# Designing a minibinder against a transglutaminase superfamily protein

The target is a transglutaminase superfamily protein from Gammaproteobacteria.

Target sequence: MNNFARIRCGFSSPEAVSQYMQDNLKYATKEQKQASKIYGCWWKTPEETYCDGFGFCYDLASFALECLLCSNLAHANILFVAWGDWGKDSNAGHFVCTYRIDSFYYCIDNGYLKGPYSFDQLLQVTARNRAIHTHRFIESDHIHYHLKYQEMGCFLED

Starting binder: MTIKEMKKELKKLKKRLRKLYKMRGGPNDLFMFFANQAIESIEISIEDLEEGKDIDKELVVKSIKRLKRNIKYKKKRLEKELKKLEEEEQ

Backbone model:
């Protein structure tokens, strides 16, 4: 069992996952964005994020998701929220890992645990209080690595 | 491919993406997010090349070609789906 396999299944709480991410992962810098995106867009696996020590919002959301699922801490999903007008200059969207306890939503947002929220509050926080265009839950399942191949259309293996 | 050619090609791809987004049954916002992320990354890389920074020009060209392929492929799929939808509306 490699170090990532041990770490991802050994968390005691969502708070521990959040603290690990804050201590060990960083949001990608401008330079890292360039280096990791030259081949176009792609969504890193949780192991790739672990090894790199950085990621974008969707990489960090996937890492949090893997940790919550493997450690059996929550029934979690990824939430994508988009805002603005894609027909103009909007490049705006954000990904968080989210889970629910009773009627309250929580999220791990770039490694920071937030909540409790109503669903509407979760959307607003995720969108940074911007005018939401749409949202989509991405189911936590064993095929989330294929998401970047099938749903995104811009990551293709040859 | 020269830097000038890269800019011209990227400008063309941005127009195609905007047109694709506006078509009936156009791509969902998830596709648009990652396509725009790729565009931003390529723009930054072209600017860095213009400034003489040491980045691999060939990788930037590959990124442009991959984006072009992804947009073309998505357009073909969406056109096929639109034809099917229009046939069902009869």
């Amino acid at each position: 069992m490699n170090n990532f396999a041990r770490i991802r299944c050994g968390f005691s709480s969502p708070e521990a996952v959040s603290q690990y991410m804050q201590d060990n992962l960083k949001y990608a810098t401008k330079e890292q964005k360039q280096a990791s995106k030259i081949y176009g867009c792609w969504w890193k696996t949780p192991e790739e994020t672990y090894c790199d020590g950085f990621g974008f919002c969707y990489d960090l959301a996937s890492f949090a998701l893997e940790c919550l699922l493997c450690s059996n801490l929550a029934h979690a999903n990824i939430l994508f929220v988009a805002w603005g007008d894609w027909g103009k200059d909007s490049n705006a969207g954000h990904f968080v890992c989210t889970y629910r306890i009773d009627s309250f939503y929580y999220c791990i947002d770039n490694g920071y645990l937030k909540g409790p929220y109503s669903f509407d509050q979760l959307l607003q926080v995720t969108a940074r209080n911007r005018a939401i265009h749409t949202h989509r839950f991405i189911e936590s399942d064993h095929i989330h690595y294929h998401l970047k191949y099938q749903e995104m259309g811009c990551f293709l293996e040859d | 491919m020269t830097i000038k050619e890269m800019k011209k090609e990227l400008k063309k791809l941005k127009k195609r993406l905007r047109k694709l987004y506006k078509m009936r049954g156009g791509p969902n916002d998830l596709f648009m997010f990652f396509a725009n992320q790729a565009i931003e990354s390529i723009e930054i890389s072209i600017e860095d090349l213009e400034e003489g920074k040491d980045i691999d020009k060939e990788l930037v060209v590959k990124s442009i070609k991959r984006l072009k392929r992804n947009i073309k492929y998505k357009k073909k799929r969406l056109e096929k789906e639109l034809k099917k939808l229009e046939e069902e509306e009869q």

All structures and binding outcomes here are computer predictions, not measurements.

## The central helix and its neighbors

The first variant, F31R with L59W, is predicted to bind far worse than the start. Binder Phe31, in helix 2, originally has no stable partner, while Leu59, in helix 3, rests against target Tyr39. The variant cannot be placed reliably, so either the new charge or the added bulk could be responsible.

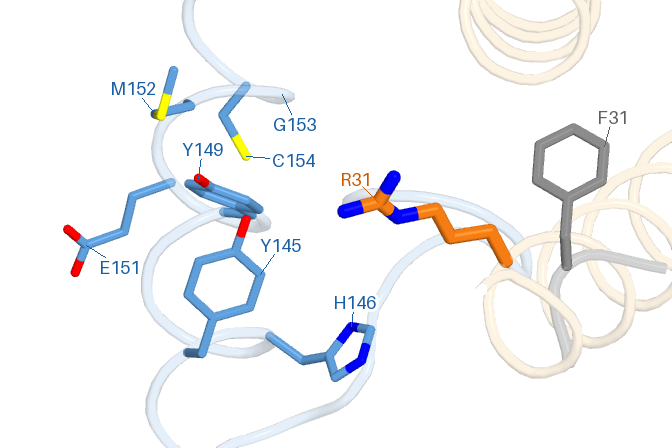
F31R, with the old side chain in gray, the new in orange, and target residues including Tyr149, Glu151 and Met152 in blue. In every panel, a dashed line is a polar contact in that particular model; only those that persist from model to model count as bonds in the text.

Combining M32F, F34Y and S41Q also ranks far lower. In the working design, Met32 lies against target Trp86, Ser41 against target Lys37, and Phe34 among target Trp43, Tyr58 and Phe95. Every swap enlarges a contacting side chain, so crowding may explain why no dependable complex emerges.

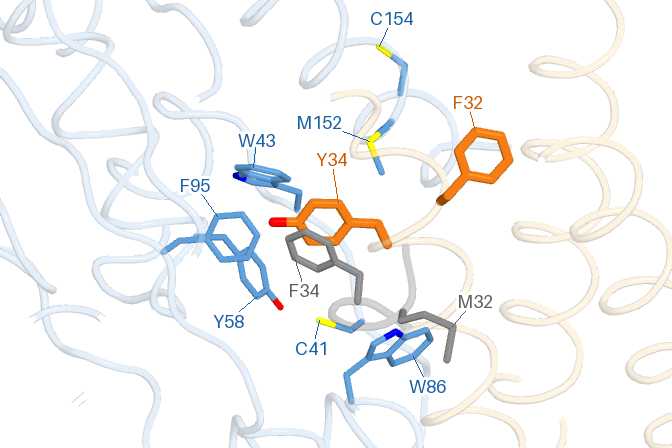
F34Y and M32F, with target Trp43, Tyr58, Trp86 and Phe95.

With F31V, F34Y and N70A, predicted binding is much weaker. The swaps add a hydroxyl to binder Phe34 and shorten both Phe31 and Asn70, the latter a partner of target Cys154 and Leu156. The new contacts are too uncertain to interpret.

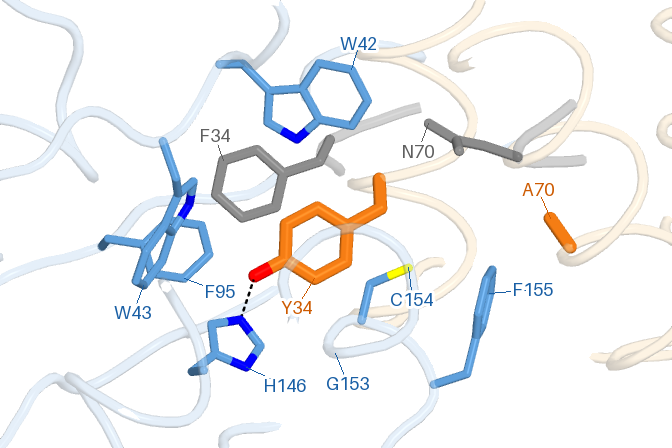
F34Y and N70A, with target Trp43, Phe95 and Cys154.

The set F34L, S45T and N70Q is computed to be highly unfavorable. Binder Ser45 only grazes target Gln34 and Ile38, so removing the Phe34 ring from its aromatic surroundings seems a likelier cause, though no trustworthy structure confirms this.

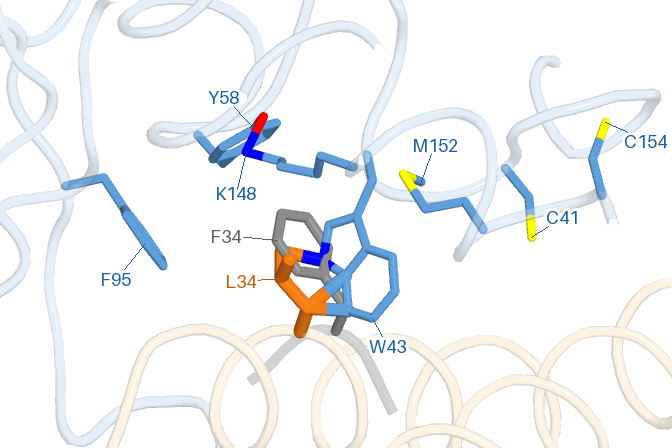
F34L, with target Trp43, Tyr58 and Phe95.

A variant carrying D29E, A38S and S63T ranks about level with the working design and is not kept. Binder Glu29 retains aspartate's hydrogen bond to target His133 but loses the one to Trp86. Binder residue 38 moves from target Gly40 to Trp42, and Thr63 gives up serine's bond to the backbone of target Tyr39. The lost bonds may be dispensable, or offset by the new packing.

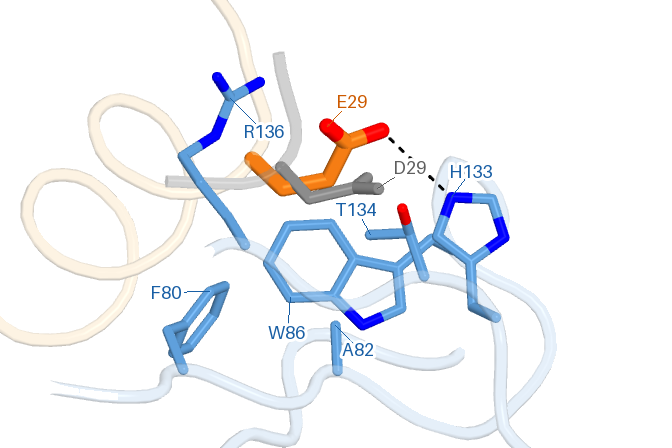
D29E, with target Trp86, His133 and Thr134.

Pairing F33I with F34E weakens predicted binding sharply. Binder Phe33 normally nestles among target Tyr58, Phe80, Trp86, Gly93 and Phe95. Removing its ring and putting a charge next door probably suits this nonpolar surface poorly, and the variant finds no convincing placement.

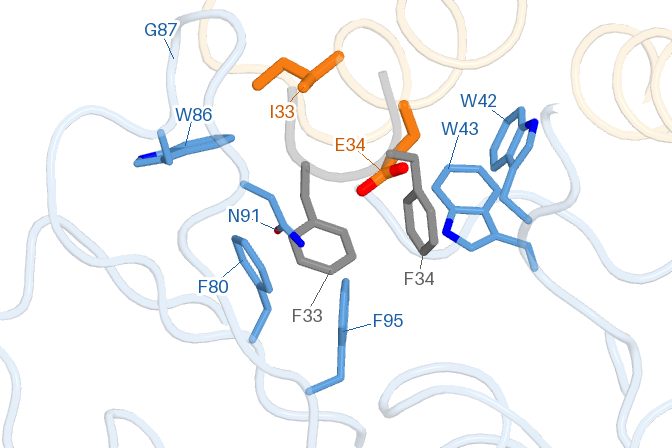
F34E and F33I, with target Trp43, Phe80, Trp86 and Phe95.

F31I with R69F ranks far lower too. Binder Phe31 lacks a lasting contact and Arg69 only brushes target Leu156, so the starting contacts do not explain why the complex becomes uncertain.

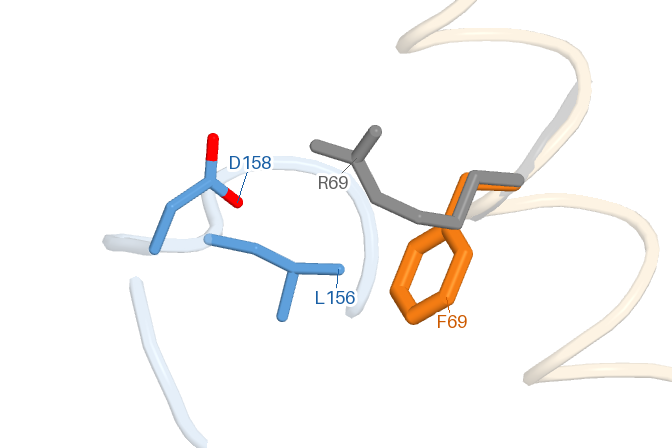
R69F, overlaid on the earlier design's pose, with target Leu156 and Asp158.

Together, N28L, D29E and F33L are predicted to bind much worse. No reliable structure results. Since D29E was tolerated earlier, suspicion falls on the loss of the binder's Phe33 ring or on the nonpolar Leu28, in a loop near target Arg136.

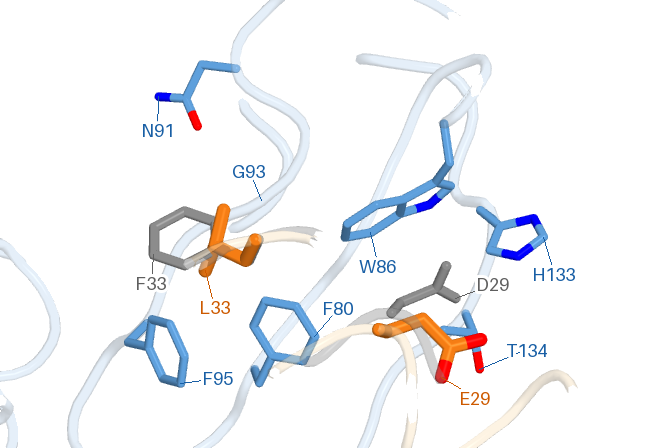
F33L and D29E, with target Phe80, Trp86, Phe95 and His133.

## The borders of the aromatic patch

The swaps Q37K, N70R and R77E are computed to be strongly unfavorable. Binder Lys37 brings a positive charge close to target Lys33, which suggests repulsion. Arg70 meets target Phe155 instead of Cys154 and Leu156, while Glu77 has no steady partner. The binder shifts, and its Leu59 leaves target Tyr39.

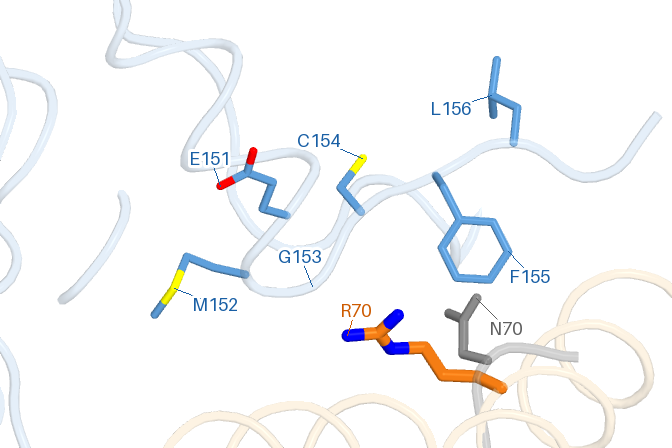
N70R, with target Cys154, Phe155 and Leu156.

With N28S and D29E, predicted binding is stronger, and this variant becomes the working design. Binder Ser28 skims target Arg136 as asparagine did, and Glu29 again bonds to target His133 while lying against Trp86 and Thr134. Farther away, binder Ala38 reaches target Trp42 and Ser45 gains a hydrogen bond to target Gln34, although Asn70 loses packing. The smaller loop residue may let helix 2 settle differently, but neither swap is tested alone.

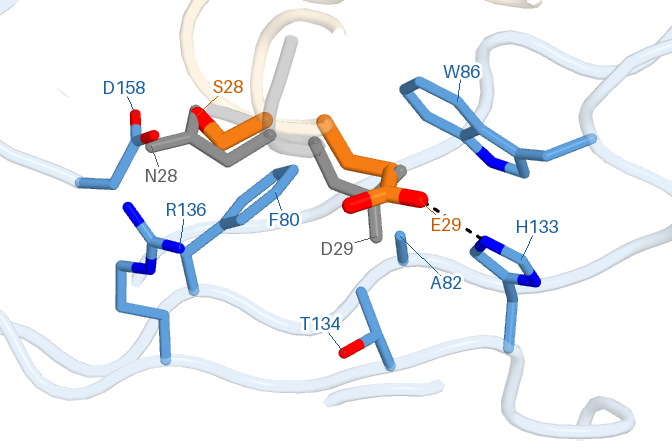
D29E and N28S, with target Trp86, His133, Thr134 and Arg136.

Adding Y21M, S45T and K74W gives a variant that ranks far lower. Binder Tyr21, in helix 1, lies against target Trp86 and Gly87 and bonds to His133, whereas methionine makes only glancing contact. Thr45 loses the bond to target Gln34, and Trp74 hardly reaches target Phe155. These losses may underlie a shift that separates binder Phe33 from target Tyr58.

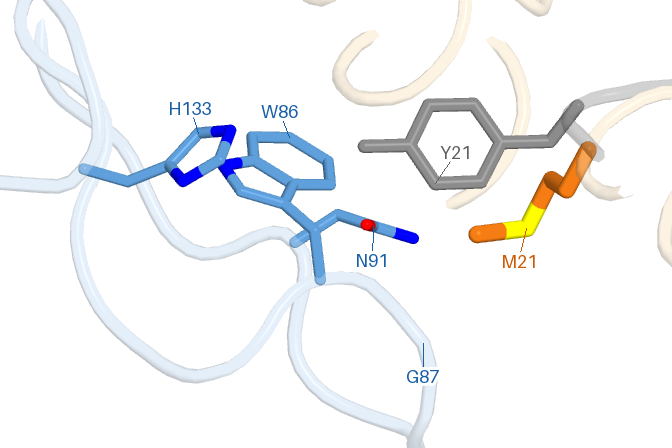
Y21M, with target Trp86, Gly87, Asn91 and His133.

The variant with F33Y, F34Y and N36L is predicted to bind worse. Binder Tyr34 bonds to target Asp59 but leaves Tyr58 and Phe95, and binder Tyr33 leaves target Tyr58 and Phe80. Leu36 cannot keep asparagine's hydrogen bond to target Asn91. The binder moves and loses its bonds to target His133, so accommodating the hydroxyls may cost more than the new bonds return.

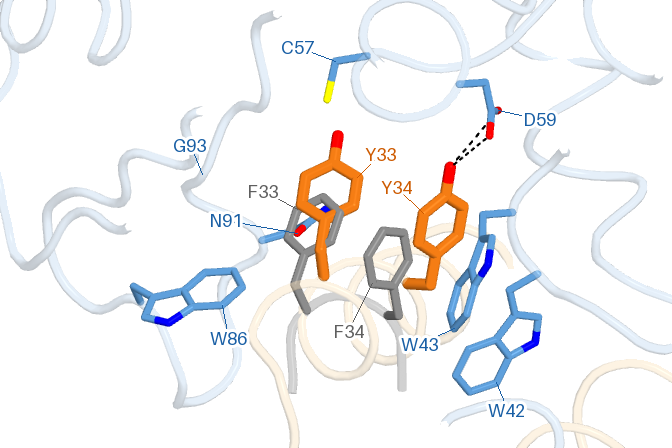
F33Y and F34Y, with target Trp42, Trp43, Asp59 and Trp86.

## Along the length of helices 2 and 3

Y21W, D48F and L59T together rank higher, and all are carried forward. Binder Trp21 keeps a ring against target Trp86, though without tyrosine's bond to His133. Where Asp48 had no lasting contact in the working design, Phe48 lies across target Lys30, Glu31 and Gln34, whose side chains have nonpolar stems that can support a ring. Thr59 gives up leucine's packing with target Ile38 and Tyr39. The added surface at position 48 plausibly outweighs the losses, but its share is not isolated.

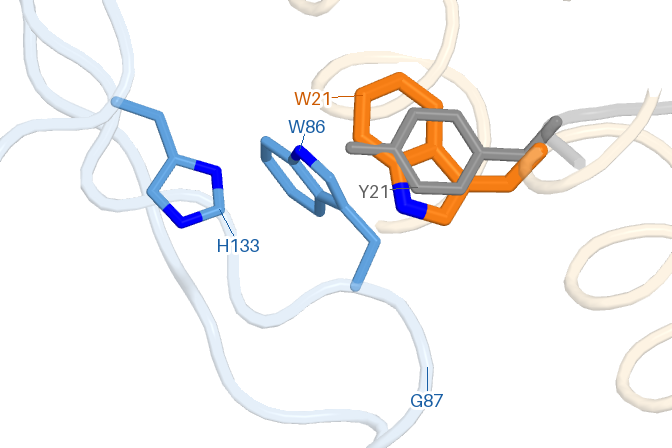
Y21W, with target Trp86, Gly87 and His133.

Predicted binding is weaker with E40R, N70S and Y73P. Binder Glu40 forms a salt bridge with target Lys33, and arginine puts a like charge there instead. Ser70 trades asparagine's bond to the backbone of target Cys154 for contact with Tyr149. Pro73 has no stable partner but could distort helix 3.

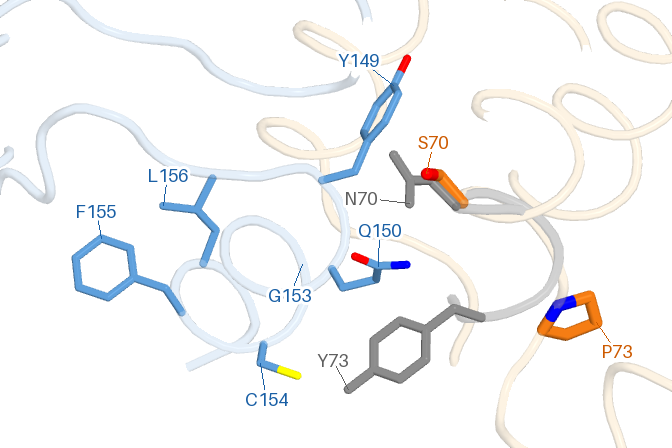
N70S and Y73P, with target Tyr149, Cys154 and Phe155.

The combination E29S, A38L and V61I is computed to be favorable and becomes the working design. Binder Leu38 reaches target Lys37, Trp42 and Phe155, where alanine had no persistent contact, and so appears to fill a gap. The small Ser29 sits against target Phe80 and Trp86, while Ile61 makes no steady contact. Binder Gln37 also switches its hydrogen bond from target Lys33 to Tyr58. Any of these changes may contribute.

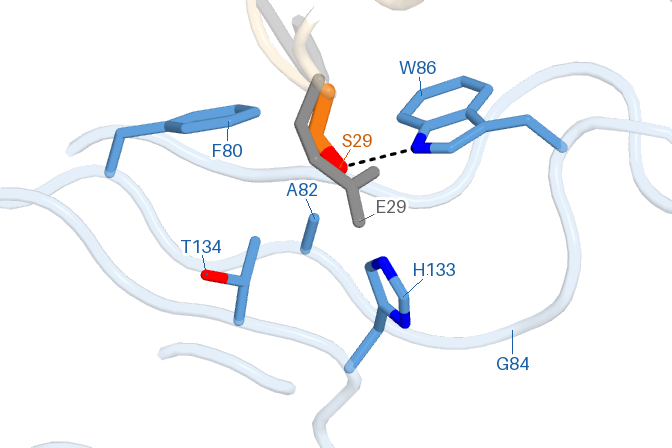
E29S, with target Phe80, Trp86 and His133.

A variant with S29V, L38M and S45K ranks much lower. Binder Val29 extends to target Phe95, Arg136 and Ile138, but Met38 loses target Lys37 and Lys45 loses the bond to target Gln34. As the binder shifts, its Leu30, Phe33 and Phe34 part from target Phe80, Gly93 and Tyr58, respectively. The local gain at position 29 seems a poor trade for this central packing.

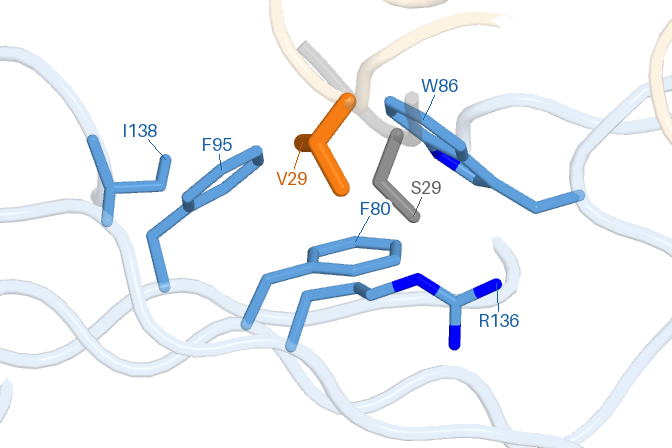
S29V, with the old binder overlaid on the new pose, beside target Phe80, Phe95, Arg136 and Ile138.

## The whole interface

The best design carries Y21W, N28S, D29S, A38L, D48F, L59T and V61I relative to the start. It is predicted to bind far better, and its interface is modelled with confidence.

Final binder: MTIKEMKKELKKLKKRLRKLWKMRGGPSSLFMFFANQLIESIEISIEFLEEGKDIDKETVIKSIKRLKRNIKYKKKRLEKELKKLEEEEQ

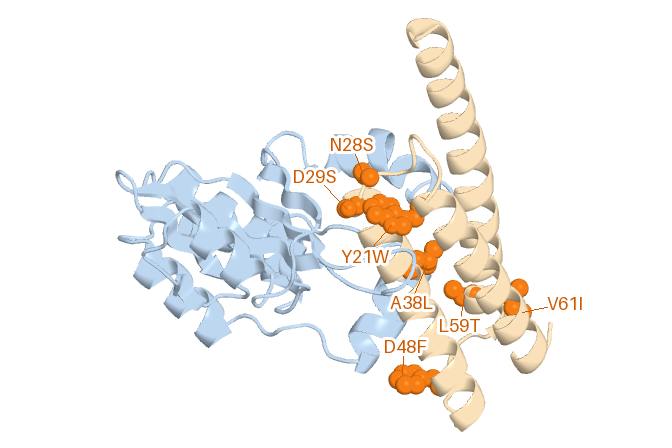
The final complex, with the target in pale blue, the binder in pale orange and side chains that differ from the start as orange spheres.

The predictions favor a nonpolar center on binder helix 2: Leu30, Phe33 and Phe34 against the target's aromatic patch of Trp42, Trp43, Tyr58, Phe80, Trp86 and Phe95. Around it, they favor an aromatic residue at 21 beside target Trp86, serines at 28 and 29, leucine at 38 toward target Trp42 and Phe155, and phenylalanine at 48 over target Lys30, Glu31 and Gln34. The preferred polar pairs join binder Gln37, Glu40, Ser45 and Asn70 to target Tyr58, Lys33, Gln34 and the Cys154 backbone, respectively.

They disfavor positive charge at binder positions 37 and 40 near target Lys33, larger residues at 45, and replacing Phe33, Phe34 or Phe31, which meets target Phe155 in the final complex. Because every variant combines swaps, each preference for a single position remains an inference.